Problems in Binder Design: A Minibinder on a Paenibacillus ATPase

Ile73 stands out on this target: it is one of the few greasy side chains in a helical site crowded with polar and charged ones, including Glu70, Glu72 and Asp76. The target is an ATPase from Paenibacillus, and the chain shown may be only one of its domains. The binder is a 92-residue minibinder that lays two of its helices, 1 and 4, on the site. Structures and binding effects alike are calculated here, not measured in a laboratory. Each mutant is compared with the current lead, the best design so far, and replaces it only if it ranks higher.

Target sequence: MTKQEIVNRLLSLPKEIAVAEESLLQASMQLVSAKEVLQQKEDDLLLGNKIDGKNAEIRAAQMRQNTVSEREILTDNELNLRNEAARLGKCRDELRALQAVSSLLKGDVA

Starting design, the first lead: MSEEEERKRQQRRQARRQFRRFVEHHGEEILSGDSDDPDGPDTPDEILERFEKIESDEDFLKFLQKLAKRTKDSVAKKSLEIIINVVKGLLQ

1. In the current lead, His26 on helix 1 hydrogen-bonds to the target's Ser69 and Glu70, while Lys78 on helix 4 packs against Val37 and hydrogen-bonds to Gln40. What do the edits His26Asp and Lys78Gln do together?
Prediction: The modelled interaction gets much weaker, and the lead stands. The model finds no reliable placement for either new side chain. Asp26 probably puts a negative charge near Glu70, but the pair cannot be split into separate effects.

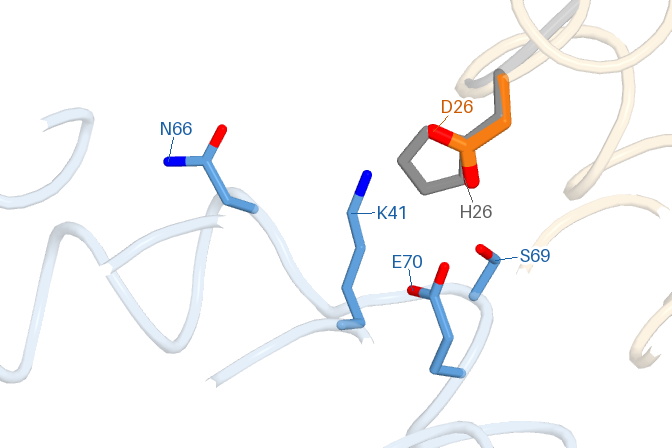
Close-up of His26Asp laid onto the earlier design's pose, with the old side chain gray, the new one orange and target residues Lys41, Asn66, Ser69 and Glu70 blue. In every panel, a dashed line is a polar contact in that particular model; the text goes by what most predictions agree on, which may be fewer bonds.

2. Gln18 on helix 1 packs on the target's Ile73 and hydrogen-bonds to Asp76; Lys78 has the contacts just described. What happens with Gln18Ser plus Lys78Gln?
Prediction: This mutant is far inferior by the score, so neither edit is kept. Again no trustworthy pose emerges. Serine is shorter than glutamine and likely covers Ile73 less well, though Lys78Gln may share the blame.

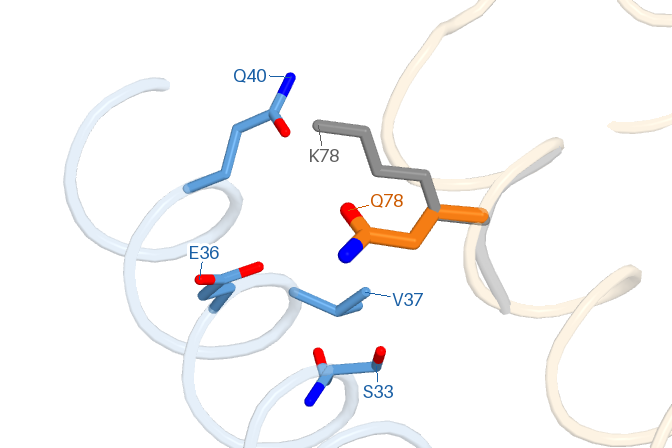
Close-up of Lys78Gln laid onto the earlier design's pose, with target residues Ser33, Glu36, Val37 and Gln40.

3. Near the end of helix 4, Asn85 packs on the target's Gln30 and hydrogen-bonds to it. Does a greasier side chain, Asn85Leu, serve better?
Prediction: The edit is expected to hurt badly, and Asn85 stays. Leu85 still packs on Gln30 but cannot hydrogen-bond through its side chain, and the hydrogen bond from the backbone of the binder's Ile82 to Gln30 disappears too. A polar partner left unsatisfied is the likely cost.

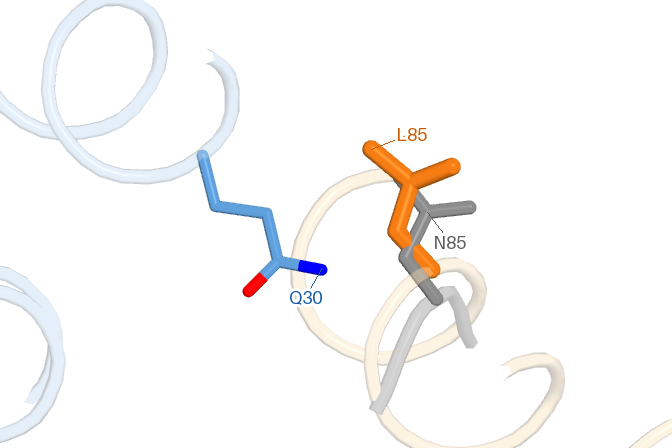
Close-up of Asn85Leu beside target residue Gln30.

4. Gln14, in the middle of helix 1, packs on the target's Asp76 and hydrogen-bonds to Asn80. Can a large aromatic ring take its place, as in Gln14Tyr?
Prediction: Predicted binding is sharply reduced, and the lead keeps Gln14. The new side chain has no dependable position in the model. Tyrosine is much bulkier than glutamine, so crowding is a reasonable guess, but no contacts are available to confirm it.

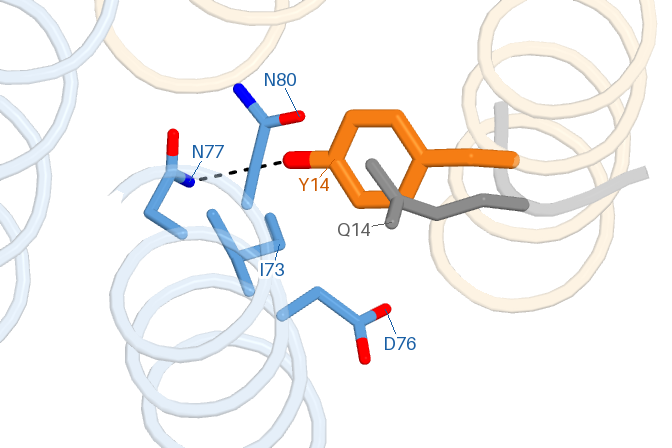
Close-up of Gln14Tyr with target residues Ile73, Asp76, Asn77 and Asn80.

5. Return to His26, which hydrogen-bonds to the target's Ser69 and Glu70. What if it becomes a smaller, uncharged polar residue through His26Asn?
Prediction: The mutant is superior by the score and becomes the current lead. Asn26 hydrogen-bonds to Lys41 and Ser69, while the salt bridge between the binder's Glu29 and Lys41 is lost. A compact amide probably suits this polar patch, which holds both a positive and a negative residue.

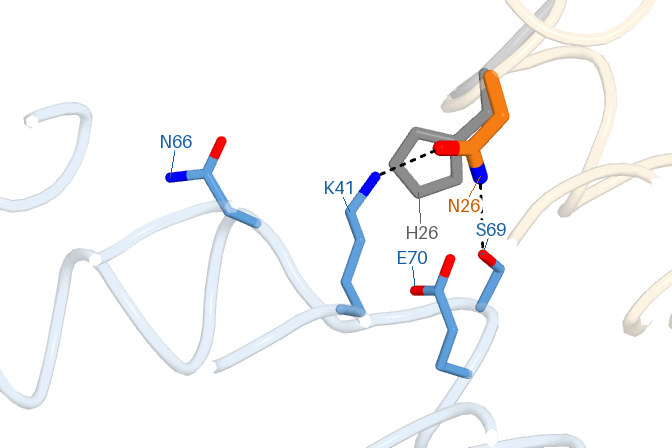
Close-up of His26Asn with target residues Lys41, Asn66, Ser69 and Glu70.

6. The lead now carries Asn26, bonded to the target's Lys41 and Ser69. Farther back on helix 1, Arg21 forms a salt bridge with Glu72. How does the pair Arg21Gln and Asn26Pro fare?
Prediction: The modelled interaction gets far weaker, and both edits are dropped. Neither residue is placed with any certainty. Gln21 lacks the charge that pairs with Glu72, and proline tends to disrupt helices; either could be responsible.

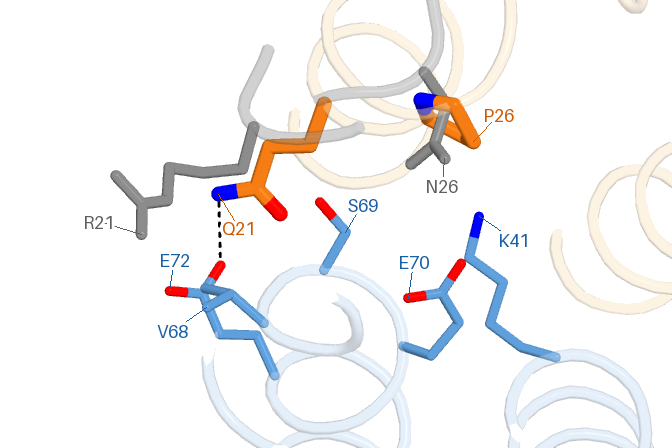
Close-up of Asn26Pro and Arg21Gln with target residues Lys41, Val68, Ser69, Glu70 and Glu72.

7. Arg7, near the start of helix 1, forms a salt bridge with the target's Glu84 and packs on Arg87, whose like charge sits close by. Does Arg7Tyr improve matters by removing that positive charge?
Prediction: By itself, the edit is expected to hurt a great deal, and Arg7 remains. The pose cannot be trusted, so there are no new contacts to read. Losing the charge pair with Glu84 may matter more than easing the repulsion from Arg87.

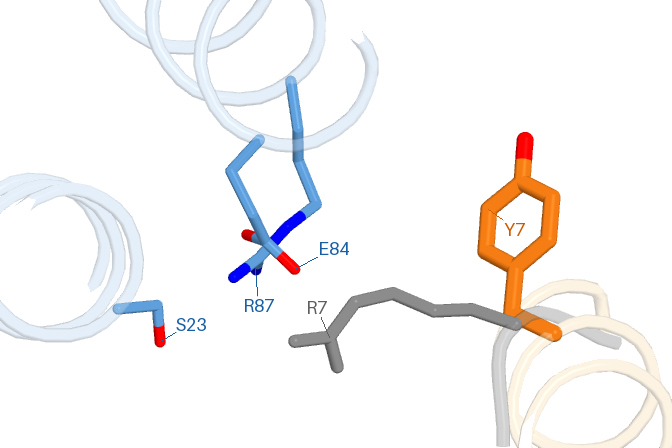
Close-up of Arg7Tyr laid onto the earlier design's pose, with target residues Ser23, Glu84 and Arg87.

8. Gln14 still packs on the target's Asp76 and hydrogen-bonds to Asn80. If a bigger residue was tried before, what about a smaller one, Gln14Ser?
Prediction: This mutant, too, is much inferior by the score, and the lead is unchanged. No firm pose is found. Serine is polar but short, so it probably cannot span the distance that glutamine does.

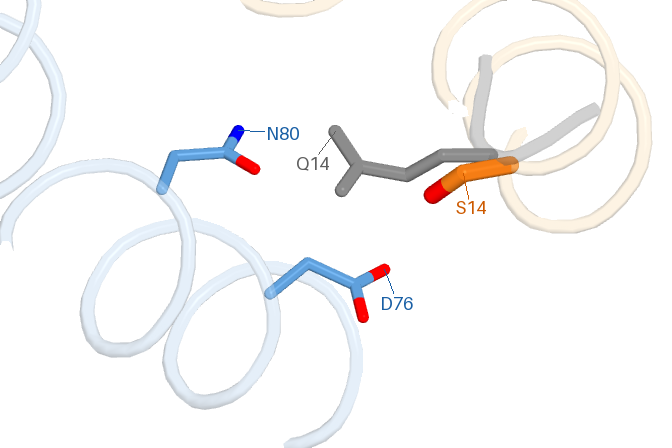
Close-up of Gln14Ser laid onto the earlier design's pose, with target residues Asp76 and Asn80.

9. Now Gln14 loses its side chain entirely in Gln14Gly, while on helix 4 Ser74, which hydrogen-bonds to the target's Gln40, becomes the slightly larger Ser74Thr. What is the combined effect?
Prediction: Predicted binding drops steeply, and neither edit enters the lead. The model settles on no clear arrangement. Glycine offers no side chain for Asp76 or Asn80 and loosens helices, a likely cause, although Ser74Thr is not tested separately.

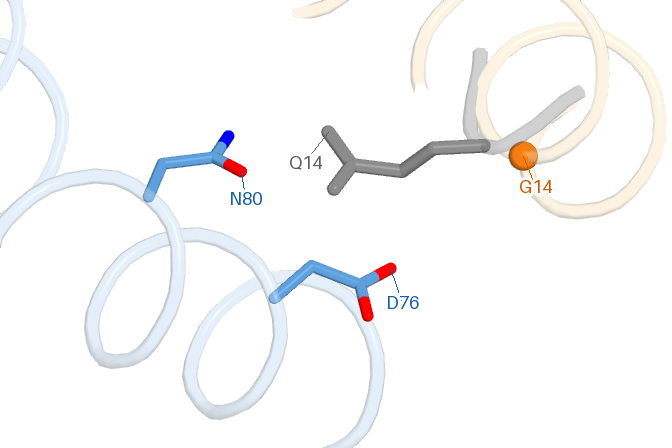
Close-up of Gln14Gly laid onto the earlier design's pose, with target residues Asp76 and Asn80.

10. Gln18 touches the target's Ile73 and Asp76, and Arg21 pairs with Glu72. What do Gln18Lys and Arg21Phe do as a pair?
Prediction: The double mutant is expected to bind far more weakly, so the lead keeps Gln18 and Arg21. No secure contacts can be listed. Lys18 could in principle attract Asp76, but Phe21 gives up the positive charge facing Glu72, which is the more obvious loss.

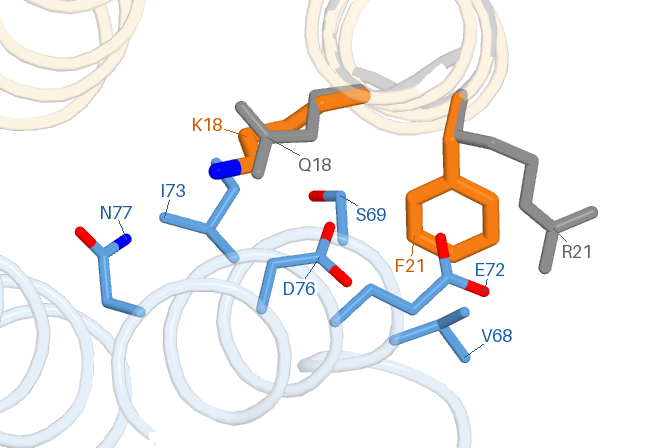
Close-up of Gln18Lys and Arg21Phe laid onto the earlier design's pose, with target residues Val68, Ser69, Glu72, Ile73, Asp76 and Asn77.

11. Asn26 hydrogen-bonds to the target's Lys41 and Ser69, with Glu70 nearby. Would a positive charge, Asn26Lys, make more of Glu70?
Prediction: The modelled interaction gets weaker, though not drastically, and Asn26 is retained. Lys26 does form a salt bridge with Glu70 and packs on Ser69, and some contacts appear elsewhere, including one from Gln11 to Asn80. But it also sits close to Lys41, and that repulsion may outweigh the gains.

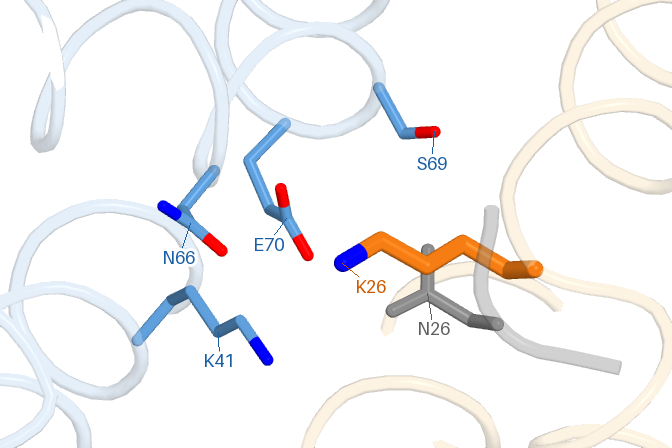
Close-up of Asn26Lys with target residues Lys41, Asn66, Ser69 and Glu70.

12. Gln18 lies over the target's Ile73 and hydrogen-bonds to Asp76; Asn85 packs on and hydrogen-bonds to Gln30. Does matching grease with grease in Gln18Leu, alongside Asn85Asp, pay off?
Prediction: It is far inferior by the score, and the lead stands. Neither new side chain has a believable pose. Leucine may suit Ile73 but cannot hydrogen-bond to Asp76 through its side chain; how much Asn85Asp contributes is unknown.

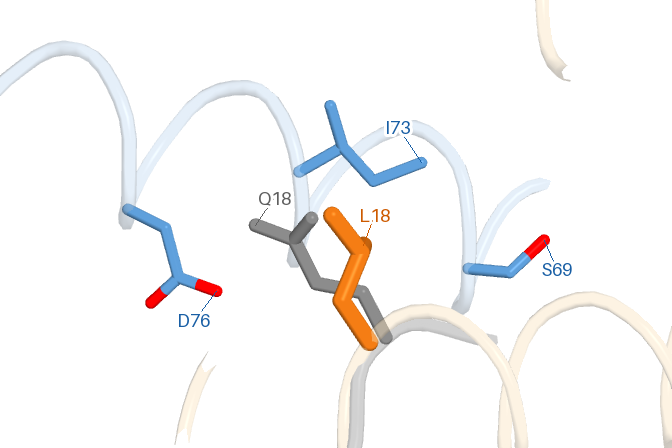
Close-up of Gln18Leu laid onto the earlier design's pose, with target residues Ser69, Ile73 and Asp76.

13. Arg7 bridges to the target's Glu84 and packs on the like-charged Arg87. What does the smaller, aromatic Arg7His change?
Prediction: Predicted binding is essentially unchanged, so the lead keeps Arg7. His7 hydrogen-bonds to both Glu84 and Arg87 and still packs on Arg87. Those polar contacts seem to make up for the lost salt bridge.

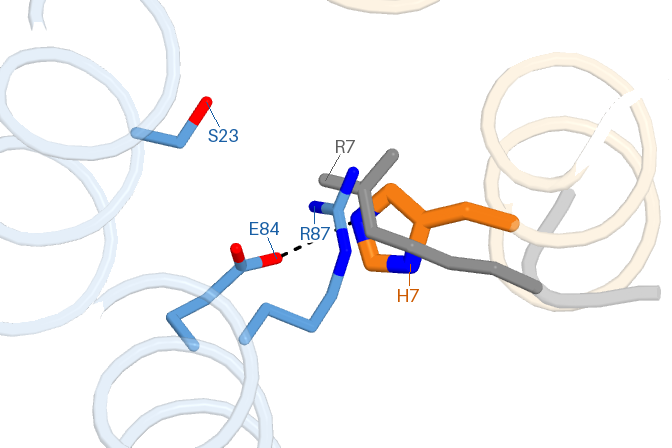
Close-up of Arg7His with target residues Ser23, Glu84 and Arg87.

14. Arg21 and its salt bridge with the target's Glu72 are now tested without a companion edit. What does Arg21Ile do?
Prediction: The edit is expected to hurt severely, and Arg21 stays. No credible pose comes out. Isoleucine has neither charge nor polarity to offer Glu72, and here no second edit shares the blame.

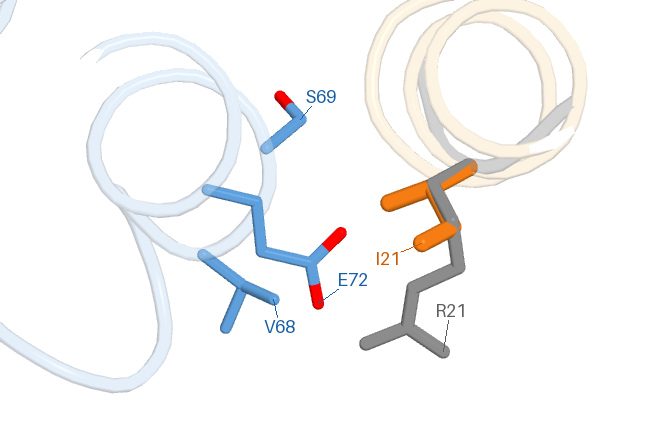
Close-up of Arg21Ile laid onto the earlier design's pose, with target residues Val68, Ser69 and Glu72.

15. Asn85Leu returns, this time in a lead that carries Asn26. Asn85 again packs on and hydrogen-bonds to the target's Gln30. Does the new background alter the verdict?
Prediction: No; the mutant is again much weaker in the model, and Asn85 is kept. Leu85 packs on Gln30 without a hydrogen bond, and the Ile82 backbone bond to Gln30 is lost once more. The same unmet polarity is the likely reason.

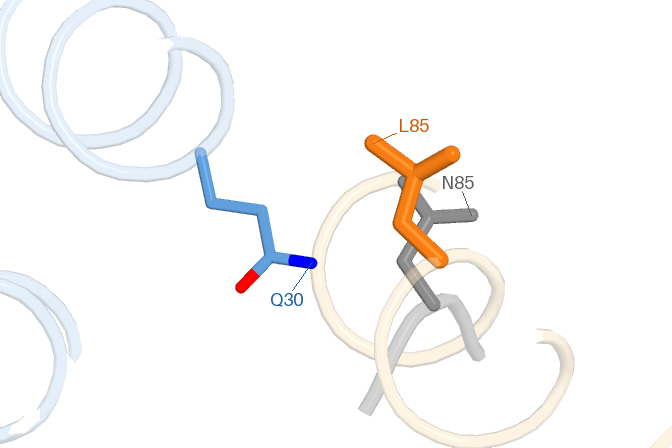
Close-up of Asn85Leu with target residue Gln30.

16. Arg7Tyr also returns, replacing the residue that contacts the target's Glu84 and Arg87, now joined by Val75His on helix 4, where Val75 packs on Gln40 and Lys41. Does the company matter?
Prediction: The pair is superior by the score and becomes the current lead. Tyr7 hydrogen-bonds to Glu84 and packs on Arg87. His75 packs on Val37, Gln40, Lys41 and Glu70, and hydrogen-bonds to Glu70. Asn26 gains a bond to Glu70 and Glu29 a salt bridge with Lys41, while Lys78 no longer packs on Val37. Since Tyr7 alone did badly, His75 probably makes the difference in its presence; Val75His alone is untested.

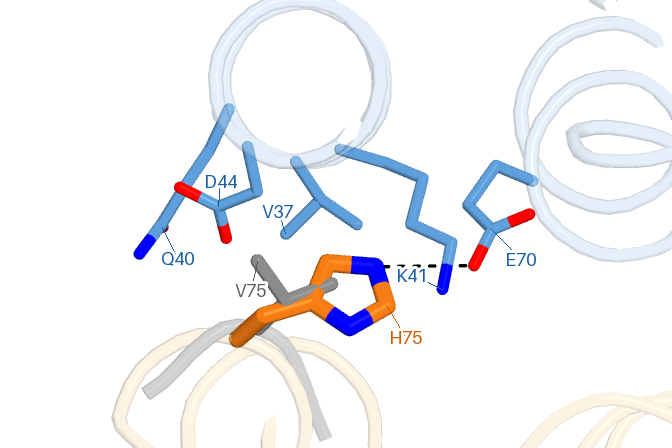
Close-up of Val75His with target residues Val37, Gln40, Lys41, Asp44 and Glu70.

17. Val86, at the edge of helix 4, only grazes the target's Gln30. Is there anything to gain from a polar side chain there, Val86Gln?
Prediction: The edit is expected to help, and it joins the lead. Yet Gln86 makes only marginal contact with Gln30 and Asn80. Elsewhere, Arg17 now packs on Glu72, and Asn85 stops packing on Gln30. These small shifts do not really explain the gain; a polar residue may simply suit this polar edge.

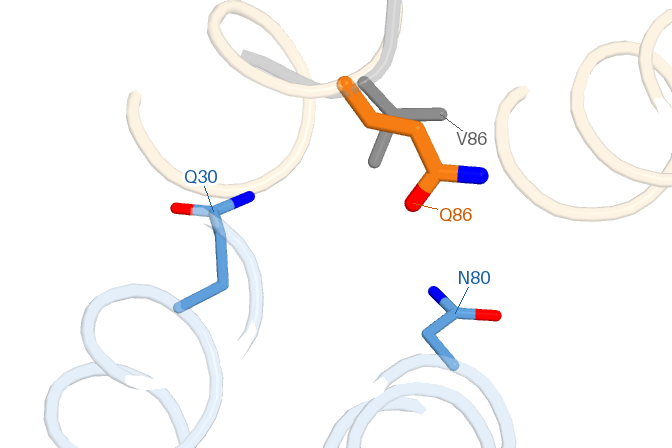
Close-up of Val86Gln with target residues Gln30 and Asn80.

The last lead is the overall best, with His26Asn, Arg7Tyr, Val75His and Val86Gln, and it is predicted to be far superior to the starting design.

Final design: MSEEEEYKRQQRRQARRQFRRFVEHNGEEILSGDSDDPDGPDTPDEILERFEKIESDEDFLKFLQKLAKRTKDSHAKKSLEIIINQVKGLLQ

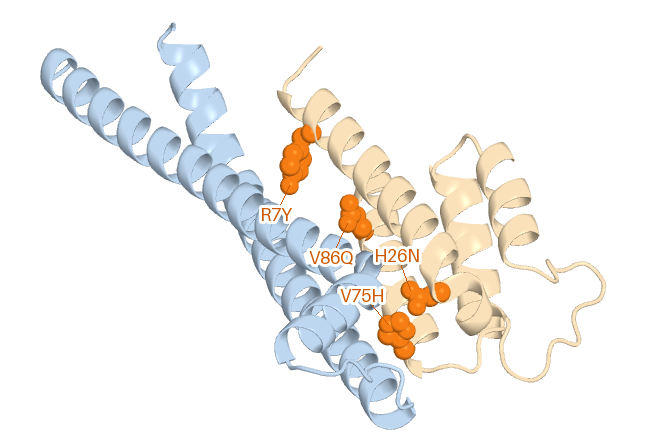
The whole final complex, with the target pale blue, the binder pale orange and the side chains that differ from the start shown as orange spheres.

What does this target want from a binder? The predictions favor a polar, charge-matched helix 1. Arg21 should stay positive opposite Glu72: isoleucine alone fails there, and glutamine and phenylalanine fail in company. Gln14 appears to need its own size and polarity for Asp76 and Asn80, since tyrosine and serine each fail alone. Gln18, which spans Ile73 and Asp76, looks worth keeping, but its replacements were always paired with other edits. At position 26, a small neutral amide is favored near Lys41, Ser69 and Glu70; lysine is worse, and aspartate and proline appear only in failed pairs.

Position 7 is more forgiving. Arginine and histidine score alike against Glu84 and Arg87, while tyrosine succeeds only alongside His75. On helix 4, Asn85 should remain able to hydrogen-bond to Gln30, so leucine is best avoided. His75 is promising beside Glu70, though unproven alone, and glutamine is favored at position 86 for reasons the contacts leave open. The case for Lys78 is unsettled, because its replacement was never tried by itself. Overall, the predictions advise against swapping polar contacts for grease, or placing a charge without checking every charged neighbor.